Researcher: A lone tryptophan, in a loop near the end of the chain, marks this site on the bacterial UPF0235 protein COU90_02235. The binder is a nanobody, numbered sequentially rather than by an antibody scheme.

The target is: MKVTVRVKPNAKHPGVVEHDDKSLDVSVHASPHEGEANKELIELLADYFEVSKSSIEIVGGHASRRKVVEISLWQKR

The starting nanobody is: QLQLVESGGGLVQAGGSMRLSCAASRNVDILIYGWHRQAPGKQRELVALIVHNFTEYADSVKGRFTISRDNTKNTVYLQMNSLKVEDTAVYYCAARLRHHTDIYWGQGTQVTVSS

Predicted complex (target, then binder):
């Protein structure tokens, strides 16, 4: 499943907010330095969807606030 | 034990429509519903899933099938339109509860599409 995500760095209260257009706003505590924010993004999404971190892959926009993330929800085989 | 009970299967002519339902036996917090199918001589395949407001479909059913859920009834639906003979299979409901890793499966319902 591919999901569009907008990352909001330096948040006091990390979390995931779902929009009606099936996009996610993800607030991360990490600074806007892309490596740290990307790691926290993966952790928050894994928790939100209750899957492993290996089930979450940023497939586009690694250096952008707007990312495309692949999420593997059913791990059969 | 959670039980999933499918209904709505049967015989339908090609080009027709059918709606499958799957009800959970208890009022539980279900994170993910899925519909899978197994055609004669084939492996079981994912047809559709729904988690929160996100849906995913197999390429073979995109634009024809729609998954939806009613959390007040603990029920998931599969609306199947423009049915083809190739859609003939046993359809299984699947669910994963919030805070659980196990997948619960229904018994299956036969869908037969005749030409």
């Amino acid at each position: 499943m591919k999901v569009t995500v907008r990352v909001k760095p330096n948040a006091k209260h990390p979390g995931v907010v779902e929009h009606d257009d099936k996009s996610l706003d993800v607030s991360v505590h990490a600074s806007p330095h892309e490596g740290e924010a990307n790691k926290e993004l993966i952790e928050l999404l894994a928790d939100y969807f209750e899957v492993s971190k290996s089930s979450i892959e940023i497939v586009g926009g690694h250096a952008s606030r707007r990312k495309v993330v692949e999420i593997s929800l059913w791990q059969k085989r | 034990q959670l039980q999933l009970v499918e209904s709505g299967g049967g015989l339908v002519q090609a080009g027709g429509s059918m709606r499958l339902s799957c009800a959970a036996s208890r009022n539980v917090d279900i994170l993910i519903y899925g519909w899978h199918r197994q055609a004669p001589g084939k492996q079981r395949e994912l047809v559709a899933l729904i988690v929160h407001n996100f849906t995913e479909y197999a390429d073979s059913v995109k634009g024809r099938f729609t998954i939806s859920r009613d959390n007040t009834k603990n029920t998931v639906y599969l609306q199947m339109n423009s049915l083809k003979v190739e859609d003939t299979a046993v359809y299984y409901c699947a669910a994963r509860l919030r805070h659980h890793t196990d997948i619960y499966w229904g018994q299956g319902t036969q869908v037969t599409v005749s030409s």

How do they meet?

Modeller: Every structure and binding outcome here is a computed prediction, with no experiment behind it. The nanobody's CDR2 lies against target Met1, Glu18, Tyr48 and Phe49. Residues from all three CDRs gather around target Leu73 and Trp74, and CDR3 makes polar contacts with target Glu50. Each mutant is compared with its parent, the best design so far.

Researcher: Suppose I claim that the I32F mutant and the parent bind about equally. True or false?

Modeller: True, as predicted, so the parent stays. In CDR1, isoleucine and phenylalanine both rest against target Leu73 and Trp74. Elsewhere, binder Leu49 reaches target Met1, while binder Phe54 loses target Phe49. The larger ring brings no evident advantage.

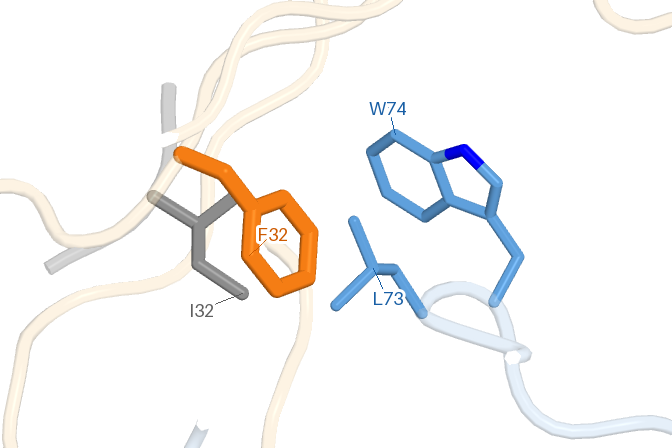
I32F beside target Leu73 and Trp74, with the old side chain gray, the new one orange and target residues blue. Here and below, any dashes link polar atoms that lie close in one sampled model; the text follows the consensus of the predictions, so the two can differ.

Researcher: In your view, is N53L a gain or a loss for binding?

Modeller: Seemingly neither; the prediction is a wash. This CDR2 residue keeps touching target Glu18 and adds a hydrogen bond to it through its own backbone, but the substitution is not kept.

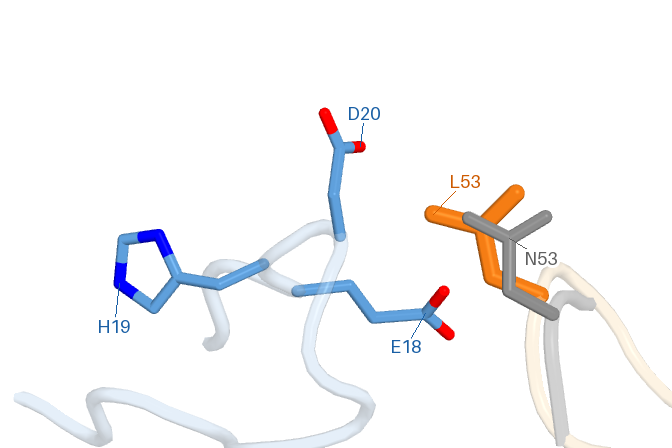
N53L with target Glu18, His19 and Asp20.

Researcher: Gain, loss or no change from A95G?

Modeller: No predicted change. Alanine and glycine both merely graze target Trp74 from CDR3, so the methyl group probably contributes little to the interface.

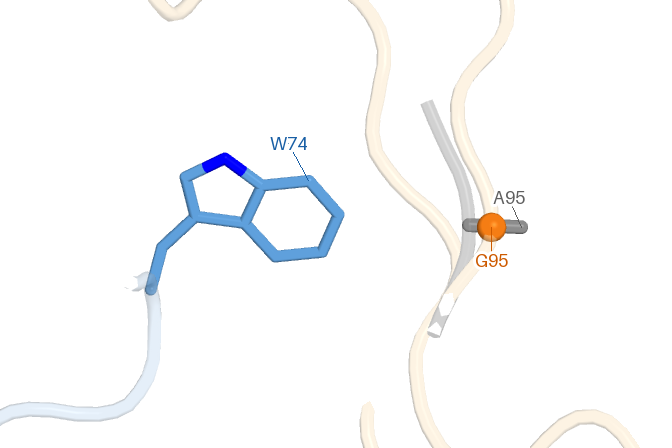
A95G with target Trp74.

Researcher: How does F54R stack up against the parent?

Modeller: Behind it in predicted binding. Phe54 in CDR2 nestles among target Met1, Val3, Glu18, Lys22, Leu24 and Phe49. The mutant cannot be placed reliably, so its contacts are unknown, but a charged group plausibly suits this largely nonpolar patch poorly.

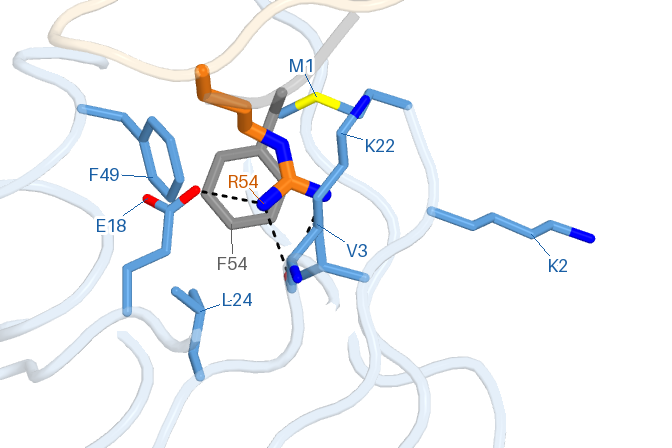
F54R with target Met1, Val3, Glu18, Lys22, Leu24 and Phe49.

Researcher: R98S binds about as well as the parent. True or false?

Modeller: True, by the prediction. Arg98 in CDR3 forms a salt bridge with target Glu50, which serine hardly reaches. The bridge appears dispensable, perhaps because water competes for both charges. Arginine stays nonetheless.

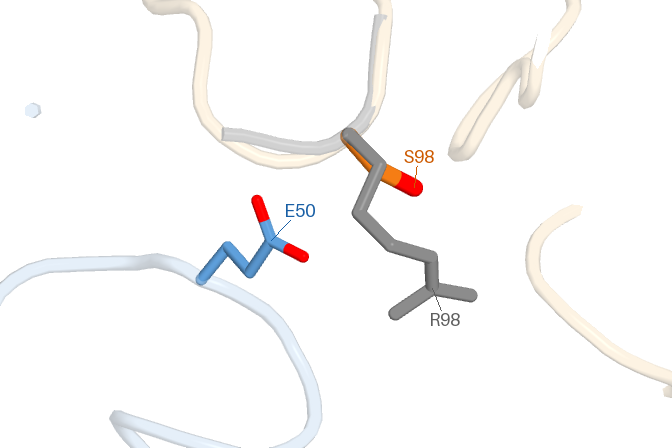
R98S with target Glu50.

Researcher: Would you call H52M a gain or a loss?

Modeller: Apparently neither, as modelled. His52 in CDR2 leans on the target's helical Tyr48 and Phe49. Methionine holds only Tyr48, and binder Leu49 slips off target Leu73. The contacts don't explain why those losses are tolerated.

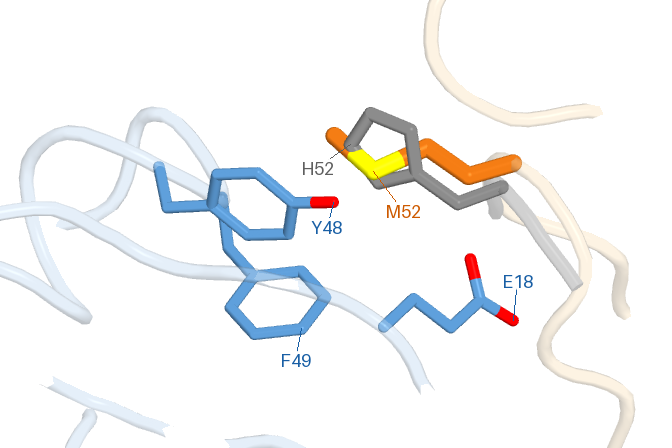
H52M with target Glu18, Tyr48 and Phe49.

Researcher: Does H100G bring a gain, a loss or no change?

Modeller: No change is expected. This CDR3 position only skirts target Glu50 with or without its ring, so there seems little to lose.

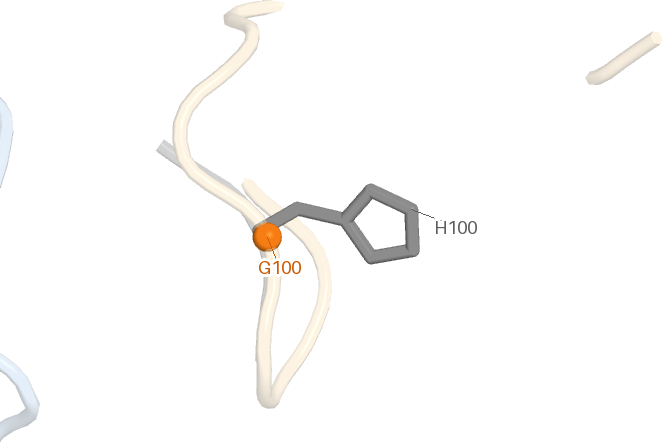
H100G, with no target residue near enough to be drawn.

Researcher: Where does H52Y stand against the parent?

Modeller: Ahead in predicted binding, and it becomes the new parent. Tyrosine keeps histidine's packing against target Tyr48 and Phe49 and adds a hydrogen bond to the Tyr48 backbone. The likely benefit is an aromatic ring that covers the patch while carrying a hydroxyl far enough to reach the main chain.

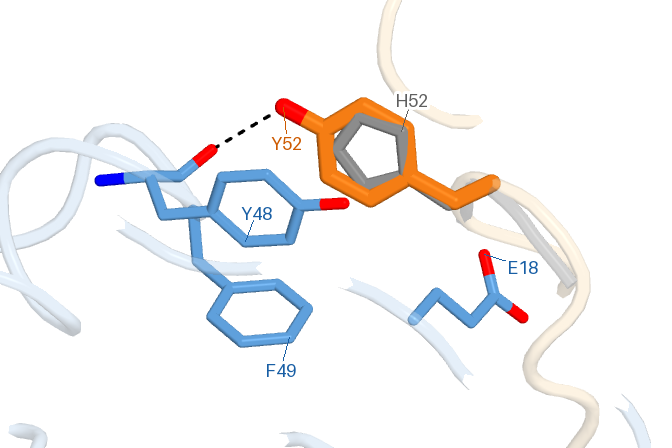
H52Y with target Glu18, Tyr48 and Phe49.

Researcher: True or false: N53E and this parent bind about equally?

Modeller: True, as computed, so binder Asn53 stays. It touches and hydrogen-bonds to target Glu18. Glutamate still touches, but gives up the bond and brings negative charges together. That seems to cost little here.

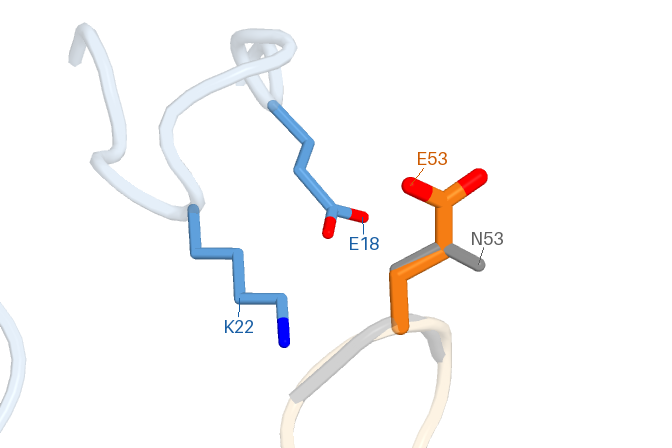
N53E with target Glu18 and Lys22.

Researcher: Do you read R96Y as a gain or a loss?

Modeller: Seemingly a loss in predicted binding. Arg96 in CDR3 hydrogen-bonds to the backbone of target Phe49 and Glu50, whereas tyrosine only brushes target Glu50 and Trp74. Binder Leu49 picks up contact with Trp74, but that apparently cannot offset bonds lost with no local replacement.

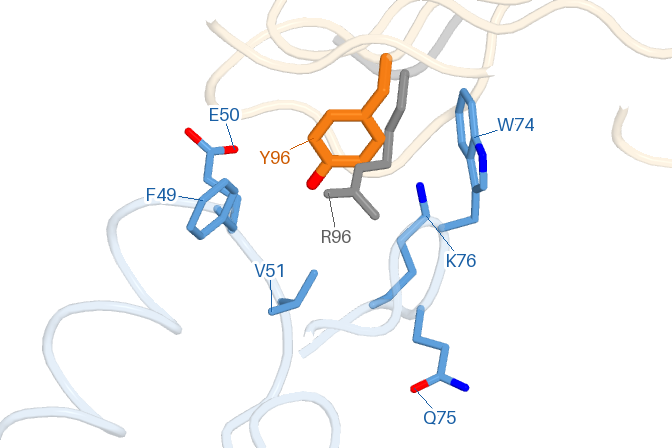
R96Y with target Phe49, Glu50 and Trp74 and their neighbours.

Researcher: And F54L: gain, loss or no change?

Modeller: A predicted gain, carried forward with H52Y. Leucine retains target Met1, Glu18, Lys22 and Phe49 but no longer reaches Val3 or Leu24. Binder Asn53 now bonds to target Glu18 through its backbone instead of its side chain, and binder Arg96 adds a bond to the backbone of target Leu73. A smaller hydrophobic residue may let the loops settle better.

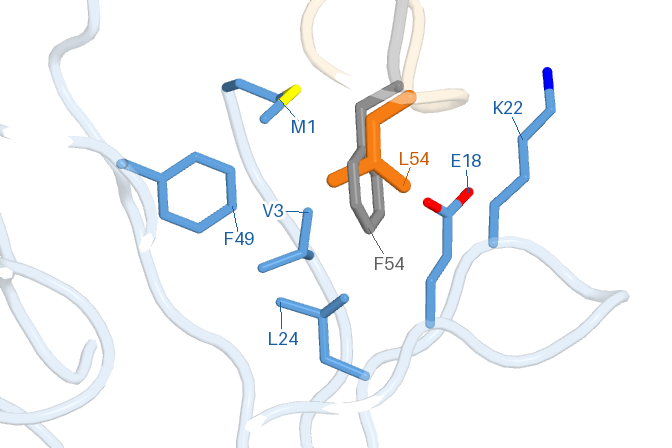
F54L with target Met1, Val3, Glu18, Lys22, Leu24 and Phe49.

Researcher: How does Y52N compare with that parent?

Modeller: It falls behind in the prediction. Asparagine touches target Glu18 and hydrogen-bonds to it and to target Tyr48, but surrenders tyrosine's aromatic packing and backbone bond. Binder Arg98 also stops packing against target Glu50. New polar contacts seem a poor exchange for what tyrosine supplies.

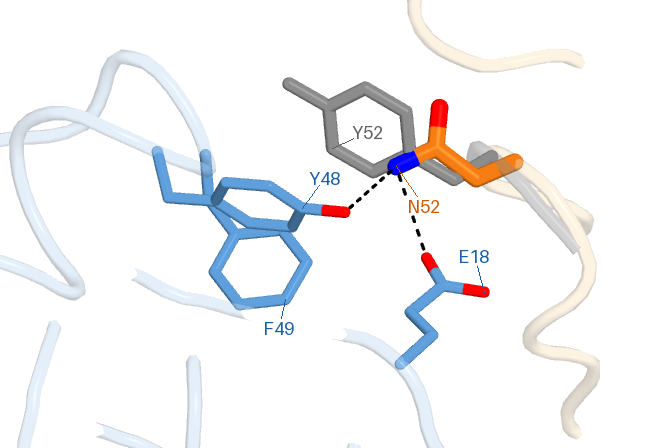
Y52N with target Glu18, Tyr48 and Phe49.

Researcher: My claim is that E56R leaves binding about the same. True or false?

Modeller: False; it is predicted to bind worse. Glu56 in CDR2 lies against target Met1 and hydrogen-bonds to its backbone. Arginine keeps the packing but bonds to the backbone of target Lys2 instead. An acid may better suit the target's amino terminus, which normally carries positive charge.

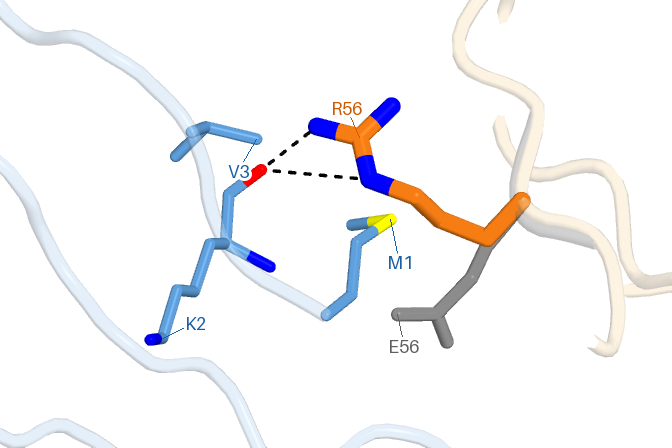
E56R with target Met1, Lys2 and Val3.

Researcher: Is R96T a gain or a loss, as you see it?

Modeller: Seemingly a gain, as modelled, and it joins H52Y and F54L in the parent. Threonine gives up arginine's bonds to the backbone of target Phe49, Glu50 and Leu73, and instead packs against and hydrogen-bonds to target Trp74. Unlike tyrosine, this compact residue appears to fit beside the indole and replace what is lost. The gain comes despite binder Glu56 now lying near target Glu70, another acid.

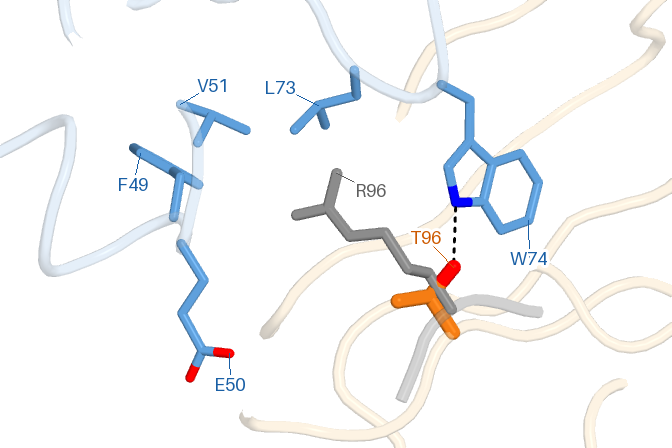
R96T with target Phe49, Glu50, Leu73 and Trp74.

Researcher: How does N53E stack up on this parent?

Modeller: Roughly level in predicted binding, so it is not kept. Binder Asn53 now rests on target Lys22. Glutamate forms a salt bridge with that lysine and bonds through its backbone to target Glu18, but also sits near Glu18's negative charge. Attraction and repulsion may cancel.

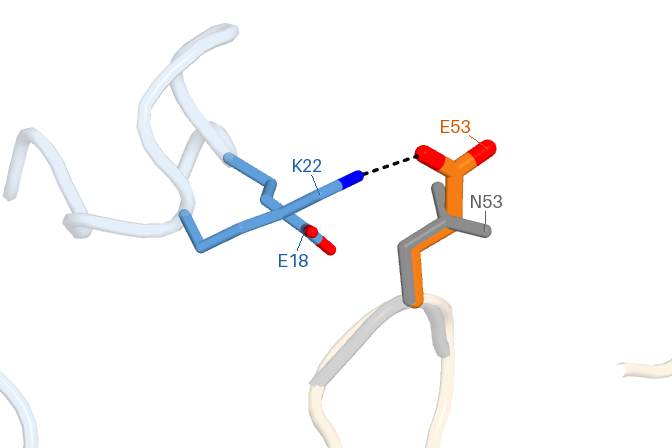
N53E beside target Glu18 and Lys22.

Researcher: And how does I32M measure up?

Modeller: Behind the parent, as computed. Methionine touches target Leu73 and Trp74 just as isoleucine does, but binder Thr96 loses its hydrogen bond to Trp74, and binder Glu56 moves away from target Glu70. Since phenylalanine is tolerated in the starting design, disturbing the threonine bond is a likelier cause than a strict need for isoleucine.

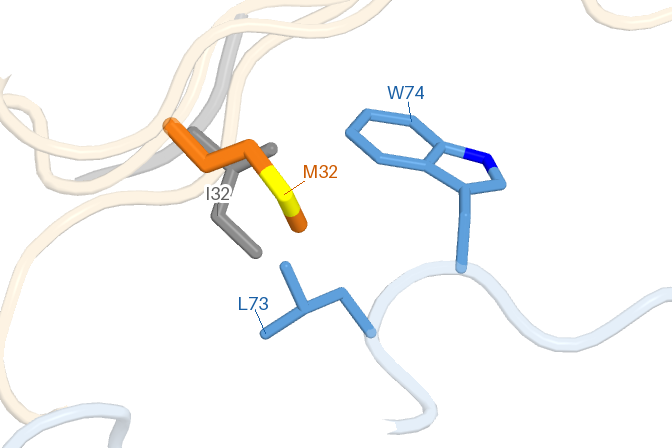
I32M with target Leu73 and Trp74.

Researcher: E56I and the parent bind about equally. True or false?

Modeller: False; predicted binding is far worse. Isoleucine still touches target Met1 and removes the like-charge pairing with target Glu70, but its side chain cannot hydrogen-bond to the Met1 backbone. Binder Ile32 also loses target Leu73, while binder Leu49 gains target Trp74. Together with E56R, this suggests that the polar link to Met1 matters.

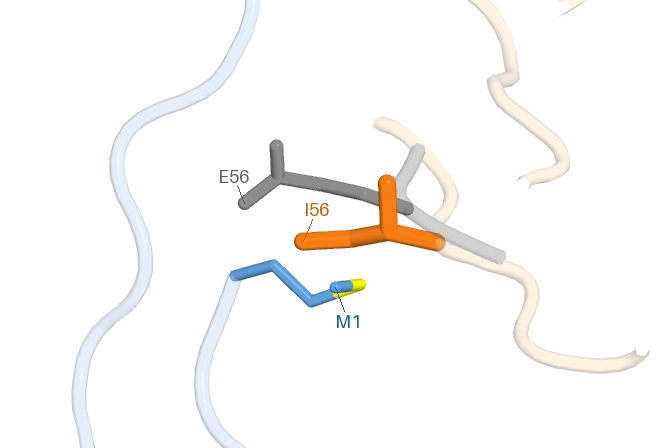
E56I with target Met1.

Researcher: Would you judge Y33T a gain or a loss?

Modeller: A wash, by the prediction, so the parent stands. Either CDR1 residue makes only glancing contact with target Trp74. Binder Leu49 gains contact with that tryptophan and binder Glu56 draws away from target Glu70, with no clear net effect.

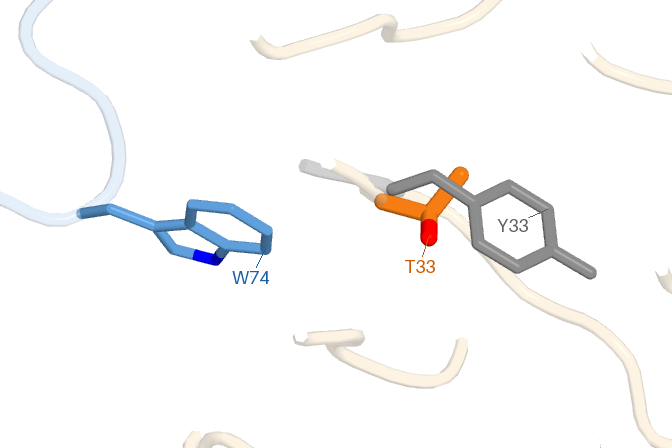
Y33T with target Trp74.

Researcher: Gain, loss or no change from Y52D?

Modeller: A large predicted loss. Aspartate hydrogen-bonds to target Tyr48, but forfeits tyrosine's packing and backbone bond and puts negative charge near target Glu18. Binder Val51 loses target Met1 and Leu73, although binder Leu54 gains target Val3. Repulsion and loosened neighbouring packing may explain why it costs more than asparagine.

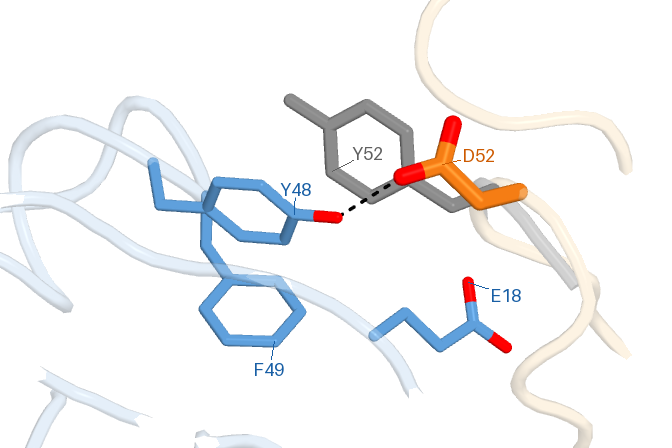
Y52D with target Glu18, Tyr48 and Phe49.

Researcher: Which design comes out best overall?

Modeller: The one carrying H52Y, F54L and R96T. It is predicted to bind far better than the start, and its interface is modelled with confidence.

Its sequence is: QLQLVESGGGLVQAGGSMRLSCAASRNVDILIYGWHRQAPGKQRELVALIVYNLTEYADSVKGRFTISRDNTKNTVYLQMNSLKVEDTAVYYCAATLRHHTDIYWGQGTQVTVSS

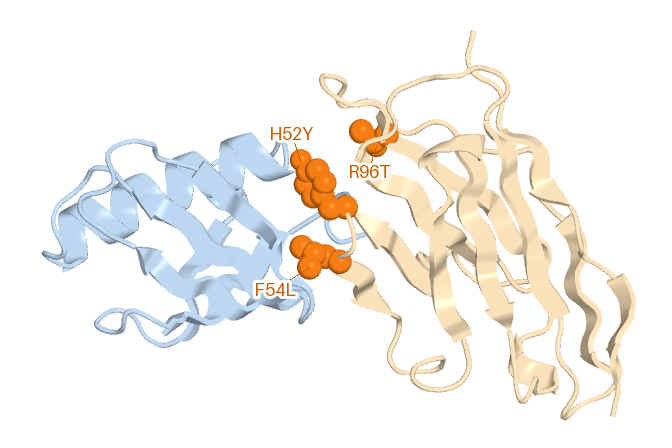
The whole final complex, with the target pale blue, the binder pale orange and the side chains that differ from the start as orange spheres.

Researcher: What does this target want from a binder?

Modeller: The predictions favor hydrophobic packing secured by well-placed hydrogen bonds. In CDR2, that means tyrosine at 52 against target Tyr48 and Phe49, a medium-sized hydrophobic residue such as leucine at 54, and glutamate at 56 bonding to the backbone of target Met1. Around target Trp74, they favor a small hydrogen-bonding residue, threonine, at binder position 96, with Ile32 packing alongside. Binder positions 33, 53, 95, 98 and 100 tolerate the substitutions tried without benefiting from them.

In the binder, the predictions argue against short polar or acidic residues at 52, arginine at 54, arginine or isoleucine at 56, tyrosine at 96, and methionine at 32 alongside Thr96. They favor fit over sheer size: a larger side chain is preferred at 52, and smaller ones at 54 and 96.